# Reshaping a nanobody against a DUF3224 protein

We start with a 126-residue nanobody that sits on strands and loops of its target, a DUF3224 domain-containing protein from *Pseudoteredinibacter isoporae*. Every structure and binding outcome here is a prediction, and none of these binders has been made or tested.

Target sequence: MALTINAQVQVQQWDEHEYMEGTNIHKQSQADIKQRYSGDLEGSSELRYLMSYPDETQAKFVGFEHVSGDWQGKPFGLVLEHHGEFKNGVASSQFEVLSASGAFAHHLGHGRFAAGKGGSFSFELELEER

Starting nanobody: QVQLVESGGGPVEAGGSLRLSCAASGRDVDSYNMAWFRQAPGKEREFLSVLIAIVDFASIADSVKGRFTMSRDPAKITVYLQMNGLKPEDTAVYYCAARGLYYRSGRYTPEGFDDWGQGTQVTVSS

Backbone model:
């Protein structure tokens, strides 16, 4: 059976630097991000994106997120592979669970996030036992 | 191109508070990174804060962290700088600036921003 997990994600730190110099509209950088989870998951994560900027108002990004914390009082870990974009003022991503530990050790899954109110993001994760 | 108009400056007693506003206009303004800078008499422009549009997250310079906060209205066309615990050394012209989503790593210098407001004067009396 699927287990649906909903949380809110708040960015705590965003460090970004160019790893490939560009003088045009297609620029690339690495963003190192720290986040706090609340809701069904209570915890934190470290996230690294490779960012590509097709123009000055859009971005595409890929990266890995390492989440750790507690679910229903039990420790867990997750590694998520993200594919996302920022377009029309909205950030969103779809992700796959690459590995899981603790409470989720025998689960596979996927999910998504999208921009929420006040700089927080909605996080929805679907897990199934394997 | 983004056009920017600051407001909310003026005289204030030491220890007081002010909220500055920057009204932005132009195409896709809610997708631009917005920043606050200030310039004290005889000094170079100093970076204060940037709002990162992708995540709607404000990064605040260490020199004013804990006293200043940056936010954006729900329509994402006005950004604010809330200044608390003001000191005489905060006396400066405060500028709003904008740039596209990408900026060079680690450092927010005036040269990295393409669009600027006219500035608003803040004068903190002792």
């Amino acid at each position: 059976m699927a287990l649906t997990i909903n949380a809110q994600v708040q960015v705590q730190q965003w460090d970004e630097h160019e790893y490939m110099e560009g003088t045009n509209i297609h620029k690339q950088s690495q963003a190192d991000i720290k986040q706090r989870y609340s809701g069904d998951l209570e915890g934190s994560s470290e996230l690294r994106y490779l960012m590509s900027y097709p123009d000055e108002t859009q971005a595409k990004f890929v990266g890995f997120e390492h989440v750790s914390g507690d679910w229903q009082g039990k420790p867990f870990g997750l590694v998520l592979e993200h594919h996302g974009e920022f377009k029309n003022g909205v950030a969103s991503s779809q992700f796959e669970v690459l590995s899981a530990s603790g409470a989720f050790a025998h689960h596979l899954g996927h999910g998504r996030f999208a921009a929420g109110k006040g700089g927080s993001f909605s996080f929805e994760l679907e897990l199934e036992e394997r | 191109q983004v056009q920017l108009v600051e407001s909310g400056g003026g005289p204030v007693e030491a220890g007081g508070s002010l909220r500055l506003s920057c009204a932005a206009s132009g195409r896709d303004v809610d997708s631009y990174n917005m920043a606050w800078f200030r310039q004290a008499p005889g000094k170079e422009r100093e970076f204060l804060s940037v709002l990162i549009a992708i995540v709607d997250f404000a990064s605040i310079a260490d020199s004013v962290k804990g006293r200043f906060t940056m936010s954006r209205d729900p329509a994402k066309i006005t950004v604010y700088l809330q200044m608390n615990g003001l000191k005489p050394e905060d006396t400066a012209v405060y500028y709003c600036a904008a740039r596209g989503l990408y900026y060079r790593s680690g450092r927010y210098t005036p040269e990295g921003f393409d669009d600027w407001g006219q500035g608003t004067q803040v004068t903190v009396s002792s």

Numbering is sequential along each chain, not by an antibody scheme. The binder's CDR2 lies against target Val11 to Trp14, Tyr53, Phe86 and Phe121. CDR3 reaches from target His17, Glu18 and Lys27 across to the Tyr53 to Gln58 loop, and CDR1 touches target Glu56, Thr57 and Phe86. Each step modifies the best design so far, which we call the template.

## Step 1: position 54

Changing isoleucine 54 to asparagine, in CDR2, ranks far lower, and the template stays. The isoleucine packs against target Tyr53 and Phe86, whereas the variant cannot be placed reliably. A polar amide is probably a poor partner for these aromatic rings.

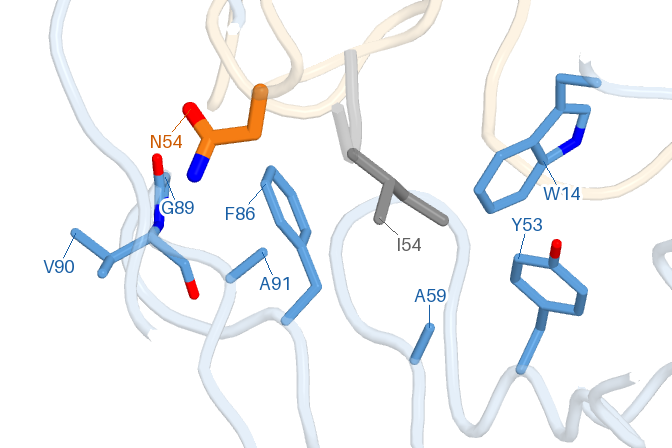
Isoleucine 54 to asparagine, overlaid on the earlier pose near target Trp14, Tyr53 and Phe86, with the old side chain gray, the new one orange and target residues blue. Dashes in these pictures mark polar contacts in a single prediction; the text follows the consensus of the predictions, so the two can differ.

## Step 2: positions 100, 102 and 106

Three CDR3 replacements, glycine 100 to aspartate, tyrosine 102 to serine and glycine 106 to aspartate, together rank higher and give us a new template.

Asp100 rests against target Glu56, which the glycine only grazed. Ser102 gives up the tyrosine's packing and its hydrogen bond to target Glu18. Asp106 makes fresh contact with target His17 and the Glu18 backbone. Binder Tyr103 and Arg104 gain hydrogen bonds to target Lys27 and Met20 respectively, while binder Tyr32 loses its contacts. The loop may simply settle better, but we cannot credit any single replacement.

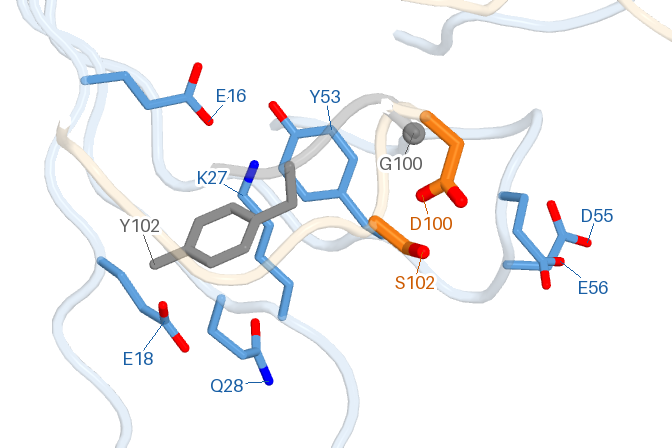
Tyrosine 102 to serine and glycine 100 to aspartate, with target Glu18, Lys27, Tyr53 and Glu56.

## Step 3: positions 31, 56 and 101

Serine 31 to glycine, aspartate 56 to serine and leucine 101 to phenylalanine are predicted to be very harmful as a set, so we keep the template.

No dependable complex emerges. In the template, Ser31 touches target Thr57, Asp56 hydrogen-bonds to the target's Gly118 and Gly119 backbone, and Leu101 nestles among target Tyr53, Thr57, Gln58 and Phe86. Phenylalanine might be too bulky there, but all three CDRs change at once.

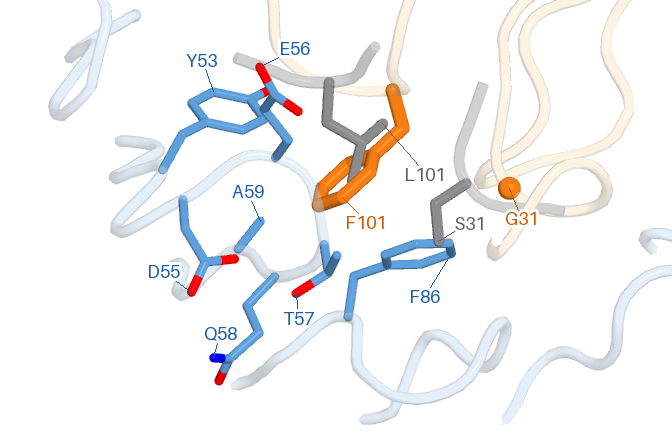
Leucine 101 to phenylalanine and serine 31 to glycine, with target Tyr53, Thr57 and Phe86.

## Step 4: positions 102 and 106

With serine 102 to tyrosine and aspartate 106 to asparagine, the design ranks worse, and neither is kept.

The tyrosine packs on target Lys27, Tyr53, Asp55 and Glu56, which serine only brushes, and Asn106 trades a hydrogen bond to the target's Glu18 backbone for one to His17. Yet binder Arg104 loses its bonds to the backbone of target Met20, Gly22 and Ile25. Local gains may come at a neighbor's expense.

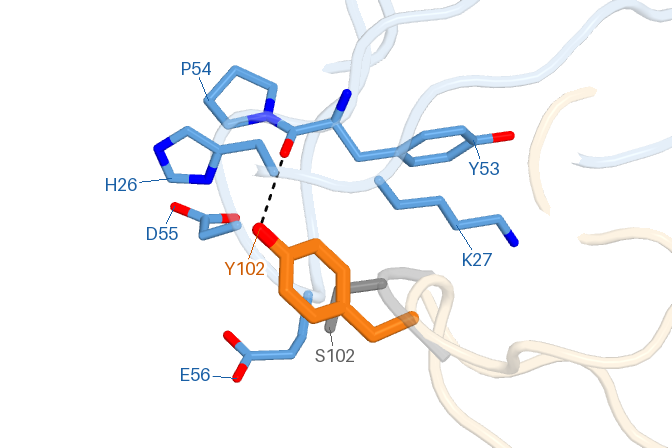
Serine 102 to tyrosine beside target Lys27, Tyr53, Asp55 and Glu56.

## Step 5: positions 28 and 105

Aspartate 28 to asparagine with serine 105 to glycine is predicted to be helpful, and both enter the template.

In CDR1, residue 28 still touches target Thr57 but sheds its negative charge, which may suit that acidic loop. Gly105 forms a backbone hydrogen bond to target Glu18, which the serine only skimmed, perhaps because glycine bends more freely. Binder Arg107 gains a salt bridge to target Glu16, while Asp106 loosens its hold. Either replacement could be responsible.

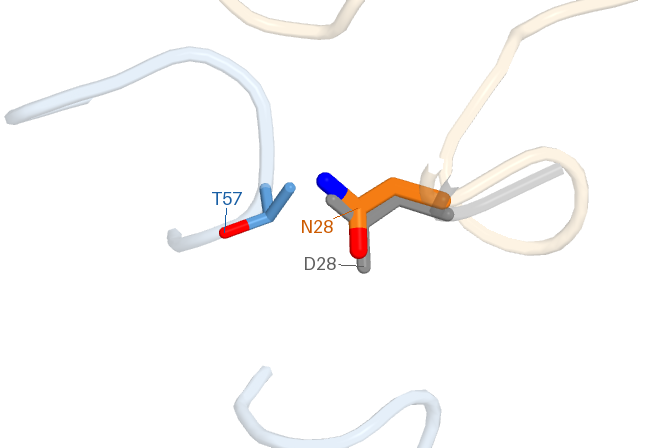
Aspartate 28 to asparagine next to target Thr57.

## Step 6: positions 56, 101 and 104

Next come aspartate 56 to glutamine, leucine 101 to asparagine and arginine 104 to phenylalanine. The variant ranks far worse and is dropped.

Its position on the target is uncertain, so we read the old contacts. Asp56 holds the target's glycine loop and Leu101 supplies nonpolar packing. Arg104 forms a salt bridge with target Glu18 and hydrogen-bonds to the backbone beyond it, and a phenyl ring can do neither. Any of these losses could matter.

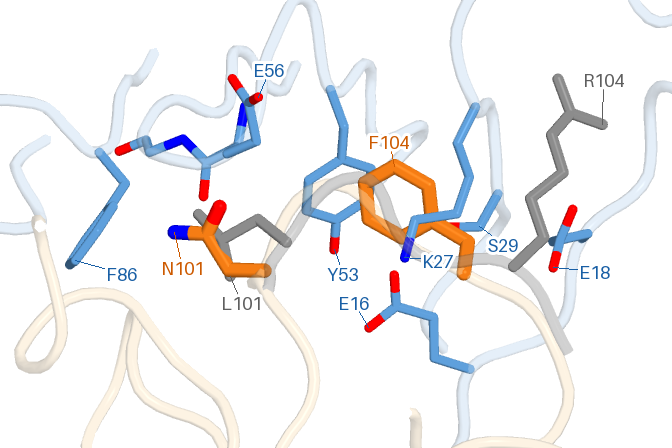
Arginine 104 to phenylalanine and leucine 101 to asparagine, overlaid on the earlier pose near target Glu18, Lys27, Tyr53 and Phe86.

## Step 7: positions 57 and 101

Phenylalanine 57 to arginine plus leucine 101 to glutamate ranks much lower, leaving the template unchanged.

Again, no trustworthy pose appears. Binder Phe57 lies along the target strand from Val11 to Trp14, and Leu101 sits by target Phe86 and the acidic Glu56. Putting charges into these two packed sites is plausibly costly.

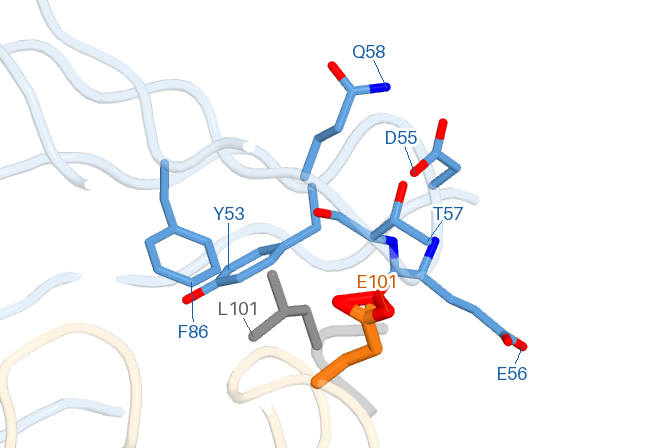
Leucine 101 to glutamate among target Tyr53, Glu56 and Phe86.

## Step 8: position 101

On its own, leucine 101 to asparagine is predicted to be strongly harmful, and the template keeps its leucine.

Asparagine retains contact with target Tyr53 and the backbone hydrogen bond to target Lys27. It loses the packing on target Glu56, Thr57, Gln58 and Phe86, along with the backbone bond to Glu56. Since the two side chains are similar in size, leucine's nonpolar surface seems to be what matters.

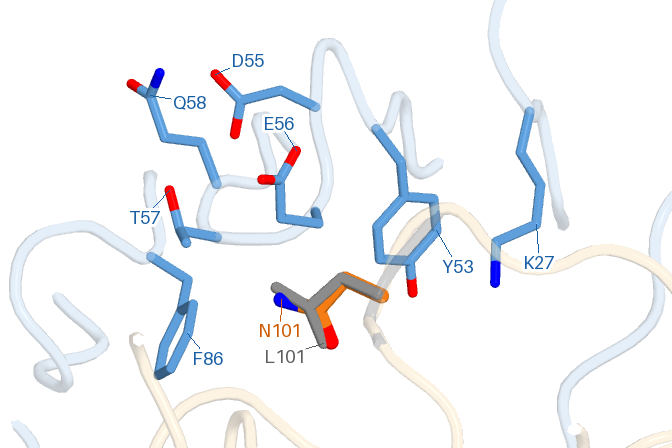
Leucine 101 to asparagine, with target Lys27, Tyr53, Glu56 and Phe86.

## Step 9: positions 56 and 107

The pairing of aspartate 56 to tyrosine and arginine 107 to asparagine ranks below the template, which stands.

Tyr56 leans on target Gly118 and Gly119 without aspartate's hydrogen bonds, and binder Val55 loses its bond to that loop too. Asn107 hardly reaches target Glu16, so the salt bridge goes. Binder Tyr108 gains contacts with target Trp14, Glu16 and His17, apparently too little to compensate.

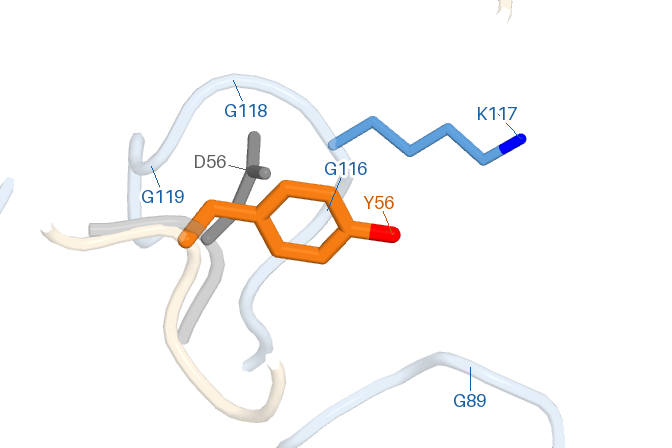
Aspartate 56 to tyrosine against target Gly118 and Gly119.

## Step 10: positions 54 and 103

When we take isoleucine 54 to alanine and tyrosine 103 to tryptophan, the design ranks far worse, and both are discarded.

Trp103 preserves the backbone hydrogen bond to target Lys27. Ala54 still meets target Phe86 but no longer Trp14, and binder Val55 and Asp56 lose backbone bonds to the glycine loop. An underfilled site at 54 is the likelier cause, though the tryptophan may contribute.

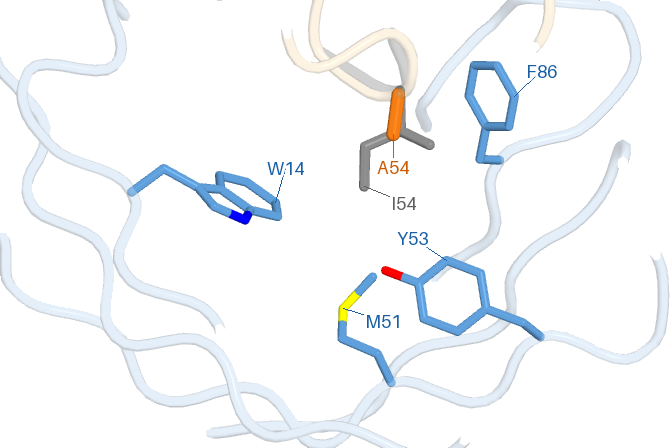
Isoleucine 54 to alanine, with target Trp14, Met51, Tyr53 and Phe86.

## Step 11: positions 52 and 101

Isoleucine 52 to valine with leucine 101 to glycine also ranks far lower, so the template holds.

Val52 keeps the contact with target Trp14. Gly101 only brushes target Tyr53 and Glu56, and binder Tyr103 and Arg104 lose hydrogen bonds to the target. Together with step 8, this suggests that the leucine steadies the surrounding loop.

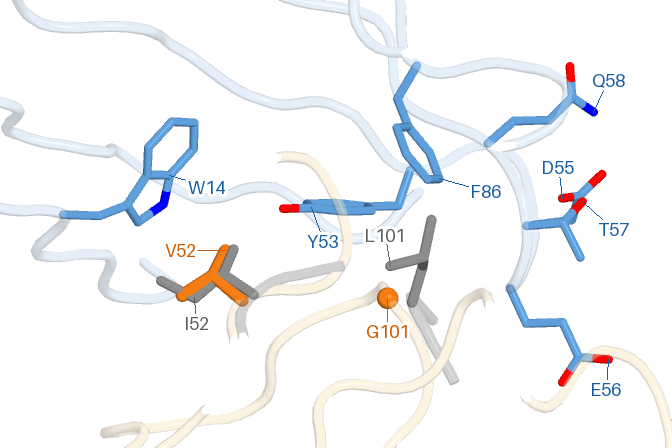
Leucine 101 to glycine and isoleucine 52 to valine, with target Trp14, Tyr53, Glu56 and Phe86.

## Step 12: position 107

Arginine 107 to leucine ranks better and becomes part of the template.

Leucine still packs on target Glu16, without the salt bridge. Binder Ser59 gains a hydrogen bond to the target's Trp14 backbone, and binder Tyr108 engages the Glu16 backbone and His17. Exposed salt bridges often contribute little, because water competes for both charges. Tyr108 makes those contacts in step 9 too, so they are probably only part of the explanation.

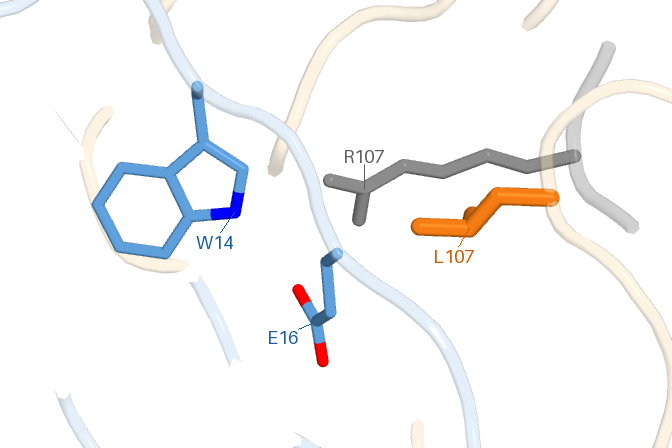
Arginine 107 to leucine near target Trp14 and Glu16.

## Step 13: position 106

The prediction for aspartate 106 to valine is harmful, and the aspartate stays.

Asp106 only skims target His17, and valine makes no lasting contact, so direct contacts explain little. However, binder Ser59, Leu107 and Tyr108 lose interactions with target Trp14 and Glu16. A branched valine may distort this turn of CDR3.

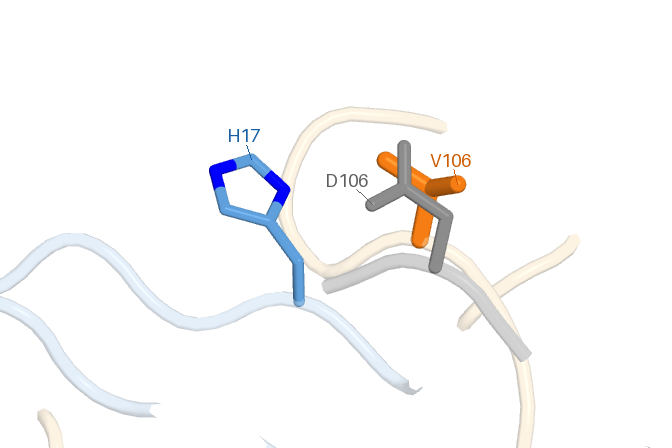
Aspartate 106 to valine near target His17.

## Step 14: positions 54 and 102

Replacing two residues, isoleucine 54 to glycine and serine 102 to glycine, ranks far below the template, which we retain.

Gly54 loses target Trp14 and merely grazes Phe86, while Gly102 loosens against target Asp55 and Glu56. Binder Val55 and Asp56 lose their backbone pairing with the glycine loop. Lost packing and added flexibility may both contribute.

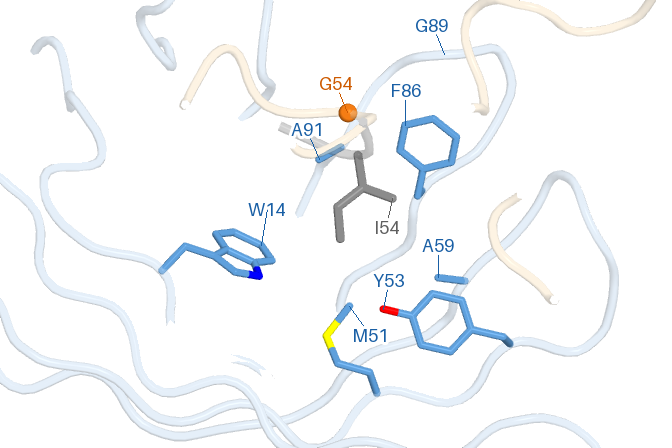
Isoleucine 54 to glycine, with target Trp14, Phe86, Gly89 and Ala91.

## Step 15: positions 28, 54 and 59

Asparagine 28 to lysine, isoleucine 54 to leucine and serine 59 to isoleucine rank lower together and are not carried forward.

Lys28 still touches target Thr57. Leu54 keeps target Phe86 but exchanges Trp14 for Ala59 and Phe61. Ile59 cannot make serine's hydrogen bond to the target's Trp14 backbone. A looser hold around Trp14 may be the cost, though no replacement is isolated.

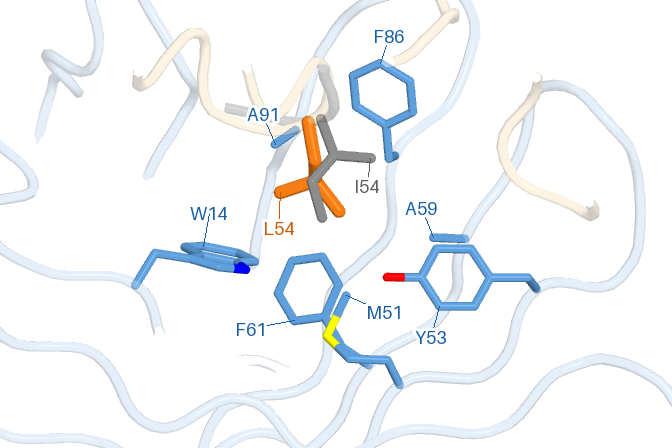
Isoleucine 54 to leucine, with target Trp14, Ala59, Phe61 and Phe86.

## The resulting design

The best design is the template from step 12, which ranks far higher than the start and has a confidently predicted interface. It carries Asn28, Asp100, Ser102, Gly105, Asp106 and Leu107.

Final nanobody: QVQLVESGGGPVEAGGSLRLSCAASGRNVDSYNMAWFRQAPGKEREFLSVLIAIVDFASIADSVKGRFTMSRDPAKITVYLQMNGLKPEDTAVYYCAARDLSYRGDLYTPEGFDDWGQGTQVTVSS

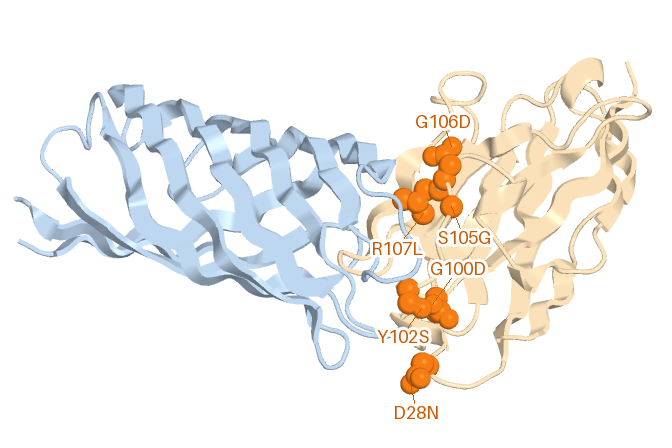
The whole final complex, with the target pale blue, the binder pale orange and side chains that differ from the start as orange spheres.

## What this target wants

The predictions favor two nonpolar anchors on the binder: Ile54 against target Trp14 and Phe86, and Leu101 against target Tyr53, Phe86 and the Glu56 to Gln58 stretch. Asparagine alone at either position is predicted to be very harmful, and every variant that shrinks either one ranks far worse.

Around these anchors, the modelled interface uses binder Phe57 along the target's Trp14 strand, Asp56 on the glycine loop, and Arg104 at target Glu18 and the backbone beyond. Aromatic, short acidic and long basic side chains respectively seem to suit these sites, although they change only in combinations.

Elsewhere in CDR3, the predictions favor leucine over arginine at 107 and aspartate over valine at 106, with more tentative support for small residues at 102 and 105. They argue against polar or undersized anchors, and against gaining local contacts at the cost of hydrogen bonds to the target's backbone.